Reading a nanobody interface with an Aquificota UPF0033 protein

The starting design is a 118-residue nanobody that sits against the helices of a small UPF0033 domain-containing protein from Aquificota, using all three CDR loops and a little framework. The structures and effects described here are plausible predictions from a structural model, and none has been checked by experiment.

Target: MGRVIRLDVRDMEPPQPLVEISRRLGELEEGDRLEVLGSRPFVNLIPRLEELGFKYSIEEVEEGYLLTVER

Starting nanobody: EVQLQESGGGLVQAGGSLRLSCAASGSTSRILLMGWYRQAPGKQREVVAVITSSGYTFYVDSVKGRFTISRDNAKNTVYLQMNSLKPEDTAVYYCNVIYYGRYGKEEWGKGTLVTVSS

The predicted pose of the binder on its target:
Amino acid sequence: MGRVIRLDVRDMEPPQPLVEISRRLGELEEGDRLEVLGSRPFVNLIPRLEELGFKYSIEEVEEGYLLTVER
Amino acid sequence: EVQLQESGGGLVQAGGSLRLSCAASGSTSRILLMGWYRQAPGKQREVVAVITSSGYTFYVDSVKGRFTISRDNAKNTVYLQMNSLKPEDTAVYYCNVIYYGRYGKEEWGKGTLVTVSS
């Protein structure tokens, strides 16, 4: 069972959310899960996640948007 | 893995232009984000501009309208066109790439000095 990496980017000014999410994606190993809480639905990342074969979901939650990514 | 080769820095008078280039080689199909950062003497390194593979760009307010980031996907090269340069743009400019890879997740260029004289 891998790690769960959690990241909250709601208080970050652009482009820092994109930068931090990209860094965490680069660290993700097989079996790990990345969970990101943000203010926006992460549309800038979707094409690249799909191209690289990541499994992902985006869910609107009370606090904003929750992005979940797995290898 | 990804290796970076920067070029284009130099000395220019205020109001002038320079174009920085950063060529990426190696496992470039895994690049998530490319960008330019700069560090002026006595300052923290700061983002200047970033670009995604889908073409989304971001610029720090101080360069907006003057600098343009672009990329050539066929050459895996990112460019920073710097127009209307000011003395406060003087800094070492670093190319940065974030990628998904076996041995590395982020690479920095060695930096290229841009000096803008008044």
């Amino acid at each position: 069972m891998g790690r769960v990496i959690r990241l909250d980017v709601r208080d970050m000014e652009p482009p820092q959310p994109l930068v931090e999410i990209s860094r965490r994606l680069g660290e993700l190993e097989e079996g790990d899960r990345l969970e990101v809480l943000g203010s926006r639905p992460f549309v800038n990342l979707i094409p690249r996640l799909e191209e690289l074969g990541f499994k992902y979901s985006i869910e609107e939650v009370e606090e904003g948007y929750l992005l979940t990514v797995e290898r | 893995e990804v290796q970076l080769q920067e070029s284009g820095g130099g000395l220019v008078q205020a109001g002038g232009s320079l174009r920085l280039s950063c060529a990426a080689s190696g496992s470039t199909s895994r690049i998530l984000l490319m960008g330019w950062y700069r560090q002026a003497p006595g300052k923290q390194r700061e983002v200047v501009a970033v670009i995604t593979s889908s073409g989304y760009t971001f610029y720090v307010d101080s360069v907006k309208g003057r600098f343009t980031i672009s990329r050539d996907n066929a050459k895996n090269t990112v460019y920073l066109q710097m127009n209307s340069l000011k003395p406060e743009d003087t800094a070492v400019y670093y190319c940065n790439v974030i990628y998904y890879g076996r041995y590395g997740k982020e690479e920095w260029g060695k930096g290229t000095l841009v000096t803008v004289s008044s």

Numbering runs sequentially along each chain, without an antibody scheme. In CDR1, the backbone at Ser29 and Ile31 hydrogen-bonds to target Arg48, while Leu32 and Leu33 lie against the helix carrying target Leu18, Ser22 and Leu25. CDR2 and framework Val47 cover the region around target Pro15. CDR3 reaches target Arg23, Gly26 and Arg71. Every change below is in the binder and is made on the current lead, initially this design.

We begin with p.Thr28Glu+p.Ser53Pro+p.Phe58Ser. Thr28 in CDR1 has no lasting contact; in CDR2, Ser53 grazes target Arg48 and Phe58 covers target Pro14 and Pro15. The resulting mutant is predicted to be a much tighter binder and becomes the current lead. Pro53 rests against target Arg48, Ser58 keeps only Pro15, and Glu28 stays free. Framework Tyr37 gains a hydrogen bond to target Arg23, although binder Asp61 comes near the like-charged target Glu13. Proline may steady the loop and serine may let it settle, but their contributions cannot be separated.

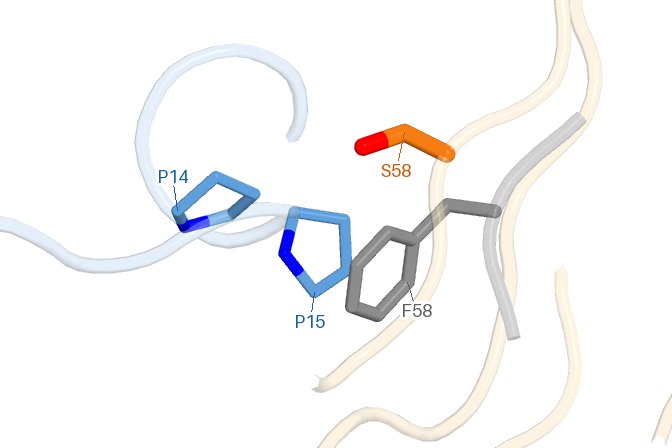
The p.Phe58Ser change beside target Pro14 and Pro15, with the old side chain gray, the new one orange and target residues blue. The close-ups each come from a single predicted structure, whose polar contacts are dashed; some don't hold up in repeat predictions, and the text doesn't count them.

The change p.Leu33Val shortens a CDR1 side chain that touches target Leu18, Val19 and Ser22. It renders the modelled binder less sticky toward the target. Val33 reaches only Ser22, so leucine's extra length probably matters for burying the two hydrophobic target residues.

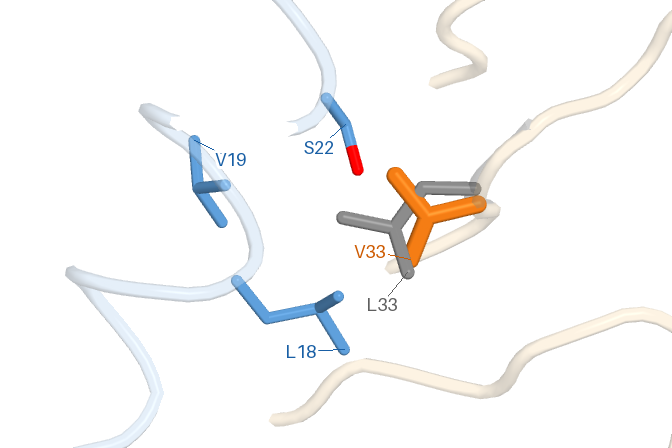
The p.Leu33Val change with target Leu18, Val19 and Ser22.

With p.Ile31Trp, a large ring replaces a residue whose backbone bonds to target Arg48. Against the current lead, this mutant roughly ties on predicted affinity and is not kept. The backbone bond survives, which likely explains the tolerance. Binder Tyr37 loses its bond to target Arg23 and Tyr100 leaves target Gly26, at no evident net cost.

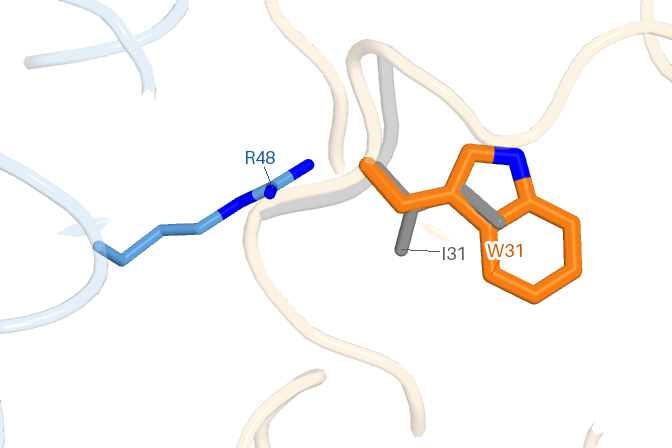
The p.Ile31Trp change with target Arg48.

In p.Leu33Phe+p.Ser58Phe+p.Arg102Leu, the outgoing Leu33 touches target Leu18, Val19 and Ser22, Ser58 meets target Pro15, and CDR3 Arg102 has no regular partner. Next to the current lead, the mutant is expected to bind far worse. The model cannot place it reliably, so there are no new contacts to read. Phe33 may crowd the helix, and Phe58 undoes part of the earlier winning combination, but neither is tested alone.

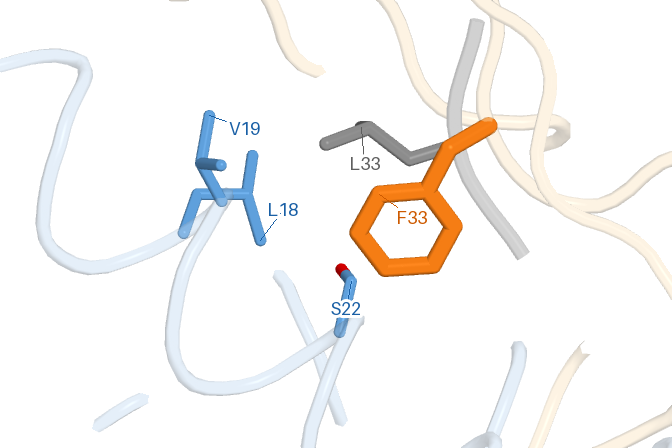
The p.Leu33Phe change, laid onto the earlier design's pose, with target Leu18, Val19 and Ser22.

The mutant p.Leu32Lys+p.Tyr56Asp+p.Ser58Asp replaces Leu32, which lies against target Ser22, Leu25 and Leu52, Tyr56, which touches target Leu18 and Asn44, and Ser58 beside target Pro15. In the prediction it looks like a far worse binder than the current lead. Again no dependable binding arrangement emerges. Putting charges against largely nonpolar surface plausibly costs too much, since they must shed water with little in return.

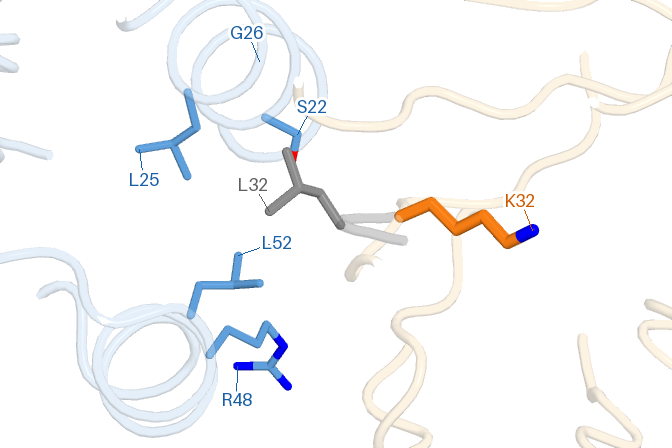
The p.Leu32Lys change with target Ser22, Leu25, Gly26, Arg48 and Leu52.

In CDR3, p.Glu106Leu replaces the glutamate that forms a salt bridge with target Arg23. According to the structural model, this decreases binding. Leu106 still touches the arginine but cannot balance its charge, the likely source of the loss. Binder Tyr37 also gives up its bond to that arginine, and Tyr100 and Lys105 leave target Gly26.

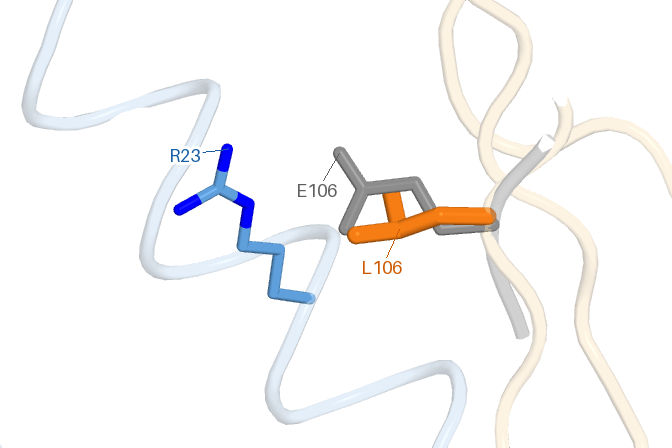
The p.Glu106Leu change with target Arg23.

Next is p.Leu32Phe+p.Ile98Asn+p.Arg102Gly. Leu32 contacts target Ser22, Leu25 and Leu52, CDR3 Ile98 lies across target Ser22 and Arg23, and Arg102 is unengaged. The result is a much looser predicted binder than the current lead. Phe32 adds target Leu45 and Arg48, but Asn98 keeps only Ser22, and Gly102 merely skims the surface. Binder Tyr100 picks up target Leu52 while losing Gly26 and its bond to Arg71; Lys105 also leaves that glycine. A displaced CDR3 may outweigh the extra CDR1 contacts, though no single change can be blamed.

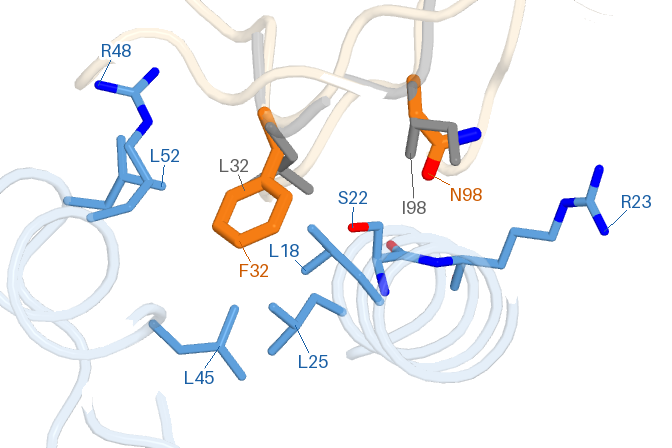
The p.Leu32Phe and p.Ile98Asn changes with target residues including Ser22, Arg23, Leu25, Leu45, Arg48 and Leu52.

The change p.Gly101Tyr adds a side chain at a CDR3 position with no persistent target contact. It makes the binder less sticky in the model, and is dropped. Tyr101 finds no partner either. Binder Gly104 gains a backbone-to-backbone hydrogen bond with target Gly26, while Lys105 loses target Gly26 and Glu27. Glycine may allow a loop shape that tyrosine disfavors.

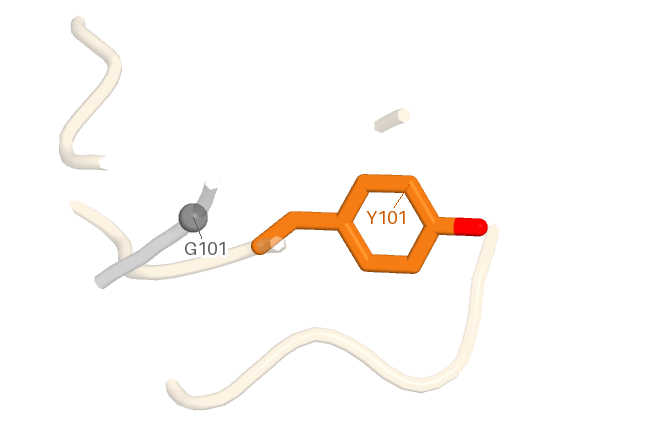
The p.Gly101Tyr change, with no target residue near enough to be drawn.

With p.Ile98Lys, a charged residue replaces the isoleucine against target Ser22 and Arg23. This mutant loses heavily to the current lead on predicted affinity. Lys98 touches the same residues, but the bond from binder Tyr37 to target Arg23 disappears, and Tyr100 trades target Gly26 for Leu52. A positive charge beside the arginine is probably unwelcome, even with the local contacts preserved.

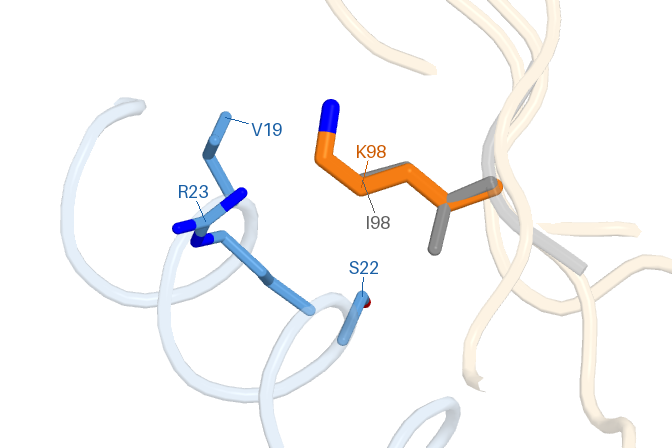
The p.Ile98Lys change with target Val19, Ser22 and Arg23.

The change p.Tyr100Leu replaces a CDR3 ring that touches target Gly26 and Arg71 and hydrogen-bonds to the latter. The mutant is computed to bind better and becomes the current lead. Leu100 nestles against target Phe54 and Arg71 without the hydrogen bond, while binder Leu32 loses target Ser22. A compact hydrophobic group seems to suit this spot, and an exposed hydrogen bond may be worth little when water can replace it.

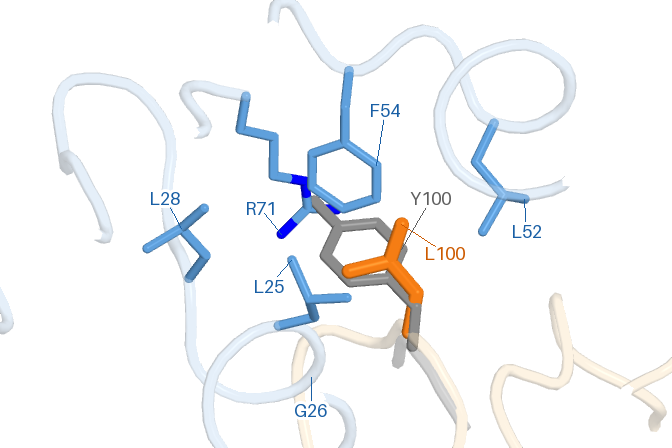
The p.Tyr100Leu change with target Leu25, Gly26, Leu28, Leu52, Phe54 and Arg71.

In p.Pro53Thr+p.Leu100Tyr+p.Lys105Met, the outgoing Pro53 touches target Arg48, Leu100 meets target Phe54 and Arg71, and Lys105 lies by target Gly26 and Glu27. The modelled mutant looks like a much worse binder than the current lead. Thr53 hydrogen-bonds to target Arg48, Tyr100 regains its bond to Arg71 and adds Leu52, and binder Val50 reaches target Leu18, but Met105 disengages. Restoring tyrosine probably explains part of the drop, given the preceding comparison. Extra hydrogen bonds do not rescue this combination.

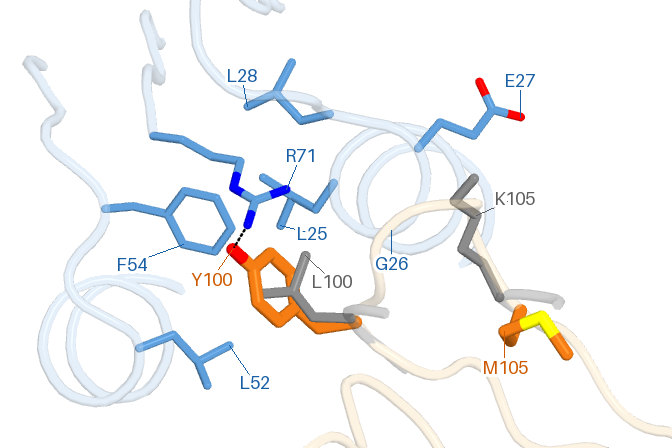
The p.Leu100Tyr and p.Lys105Met changes with target residues including Gly26, Glu27, Leu52, Phe54 and Arg71.

Now take p.Leu32Ile+p.Thr57Ala+p.Lys105Asn. Leu32 currently touches target Leu25 and Leu52, CDR2 Thr57 has no stable contact, and Lys105 meets target Gly26 and Glu27. The model says these changes increase binding, making this the current lead. Ile32 contacts target Ser22 and Leu25, Asn105 keeps Gly26, Ala57 stays free, and binder Val50 gains target Leu18. A snugger seat on the helix is possible, but the contacts do not single out a cause.

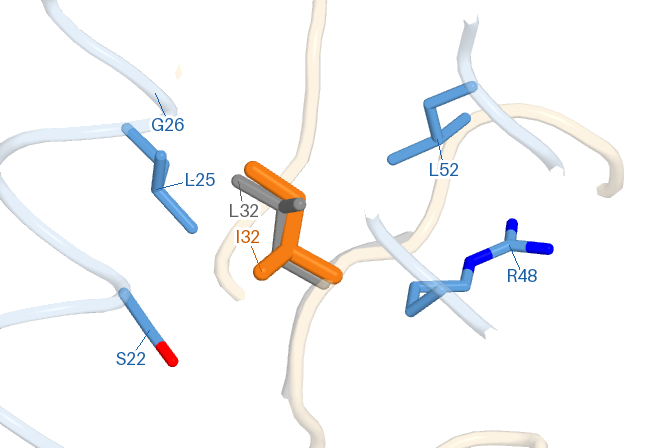
The p.Leu32Ile change with target Ser22, Leu25, Gly26, Arg48 and Leu52.

The change p.Ser54Ala removes a hydroxyl from a CDR2 residue with no consistent target contact. The result is predicted to be about as tight a binder as the current lead, which stays. Ala54 is equally unengaged, suggesting the hydroxyl contributes little.

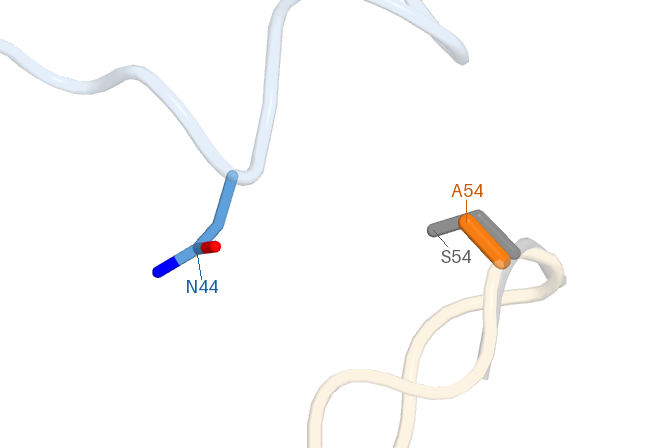
The p.Ser54Ala change near target Asn44.

With p.Ile98Arg, we return to the isoleucine against target Ser22 and Arg23. This leaves the computed binder far less sticky. Arg98 keeps both contacts but puts its charge close to that of target Arg23. Binder Tyr37 loses its bond there, and Leu100 and Asn105 lose contact with target Gly26. As with lysine, repulsion and a poorer fit are the likely reasons.

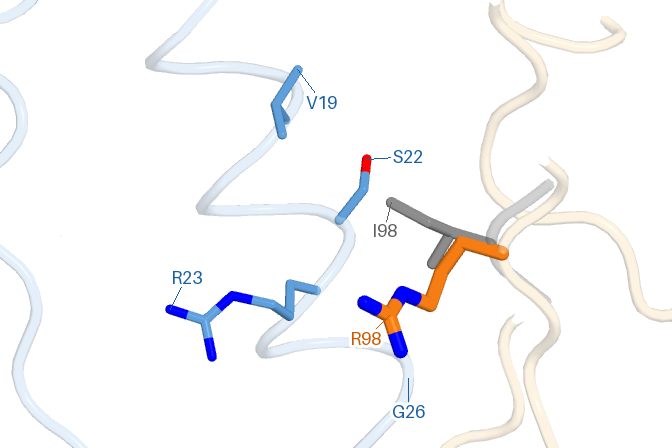
The p.Ile98Arg change with target Val19, Ser22, Arg23 and Gly26.

The mutant p.Ser54Ala+p.Tyr103Asn+p.Gly104Lys alters one CDR2 and two CDR3 residues, none regularly touching the target. It roughly ties with the current lead on predicted affinity and is not carried forward. Ala54 just brushes target Pro47, while Asn103 and Lys104 stay clear, so there is probably little to gain or lose.

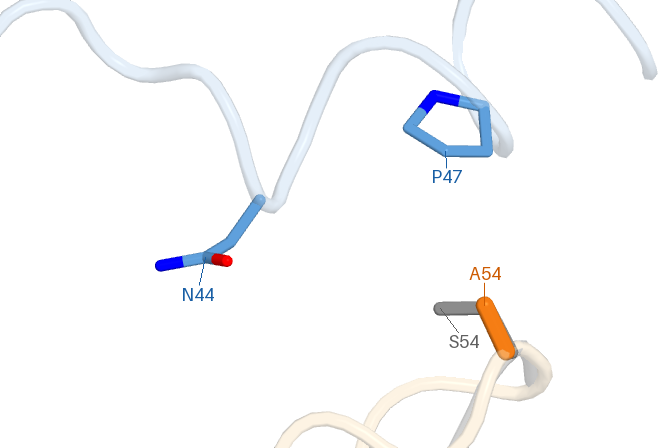
The p.Ser54Ala change with target Asn44 and Pro47.

In p.Glu28Ile+p.Ser54Ala+p.Tyr103Asn, the outgoing residues likewise lack lasting target contacts. This mutant is expected to bind about as well as the current lead, which is retained. None of the replacements engages the target. That hints that Glu28 matters little in the combination that introduced it.

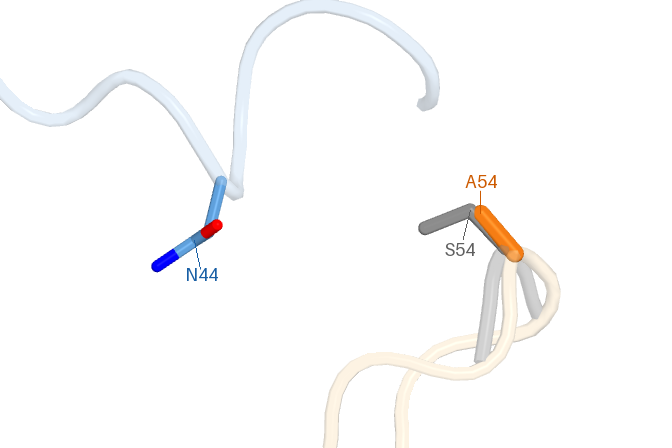
The p.Ser54Ala change of this combination near target Asn44.

In p.Ser29Ile+p.Ser54Leu+p.Tyr56Gly, Ser29 has a backbone bond to target Arg48, Ser54 is free, and Tyr56 touches target Leu18 and Asn44, hydrogen-bonding to the latter. In the model it looks like a worse binder than the current lead. Leu54 gains target Pro47, but Ile29 and Gly56 make no sustained contact, and binder Leu100 leaves target Gly26. The new contact apparently cannot repay losses in all three loops.

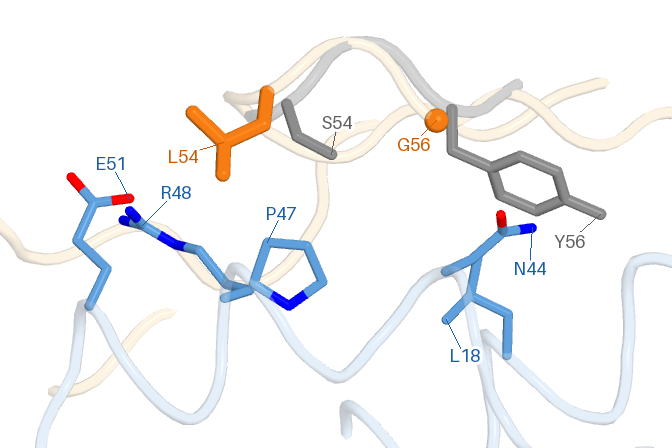
The p.Tyr56Gly and p.Ser54Leu changes with target Leu18, Asn44, Pro47, Arg48 and Glu51.

The best design overall is therefore p.Thr28Glu+p.Leu32Ile+p.Ser53Pro+p.Thr57Ala+p.Phe58Ser+p.Tyr100Leu+p.Lys105Asn. It is predicted to bind far better than the start, with a confidently modelled interface, although binder Arg30 sits near the like-charged target Arg71.

Final nanobody: EVQLQESGGGLVQAGGSLRLSCAASGSESRIILMGWYRQAPGKQREVVAVITPSGYASYVDSVKGRFTISRDNAKNTVYLQMNSLKPEDTAVYYCNVIYLGRYGNEEWGKGTLVTVSS

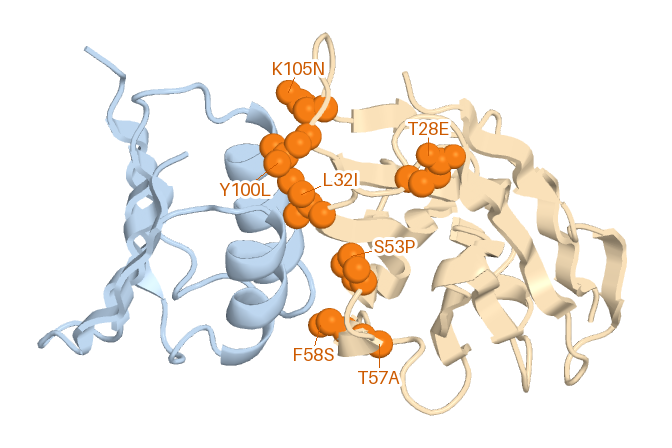
The whole final complex, with the target pale blue, the binder pale orange and side chains that differ from the start as orange spheres.

For this target, the predictions favor medium-sized aliphatic side chains at the center of the binder's interface: Leu33 over target Leu18 and Val19, Ile98 against target Ser22 and Arg23, and Leu100, which ends up by target Gly26, Leu52 and Phe54. Target Arg23 is best met by binder Glu106, with Tyr37 alongside, and target Arg48 receives hydrogen bonds from the CDR1 backbone. Binder Ile32, Pro53, Tyr56, Ser58 and Asn105 fit the favored design, though their evidence comes only from combined changes. Binder positions 28, 54, 103 and 104 and the side chain at 31 appear tolerant of the replacements tried. The predictions argue against a positive charge at binder position 98, shortening Leu33, removing the acid at 106, putting tyrosine at 100 or 101, and loading the nonpolar contact surface with charges.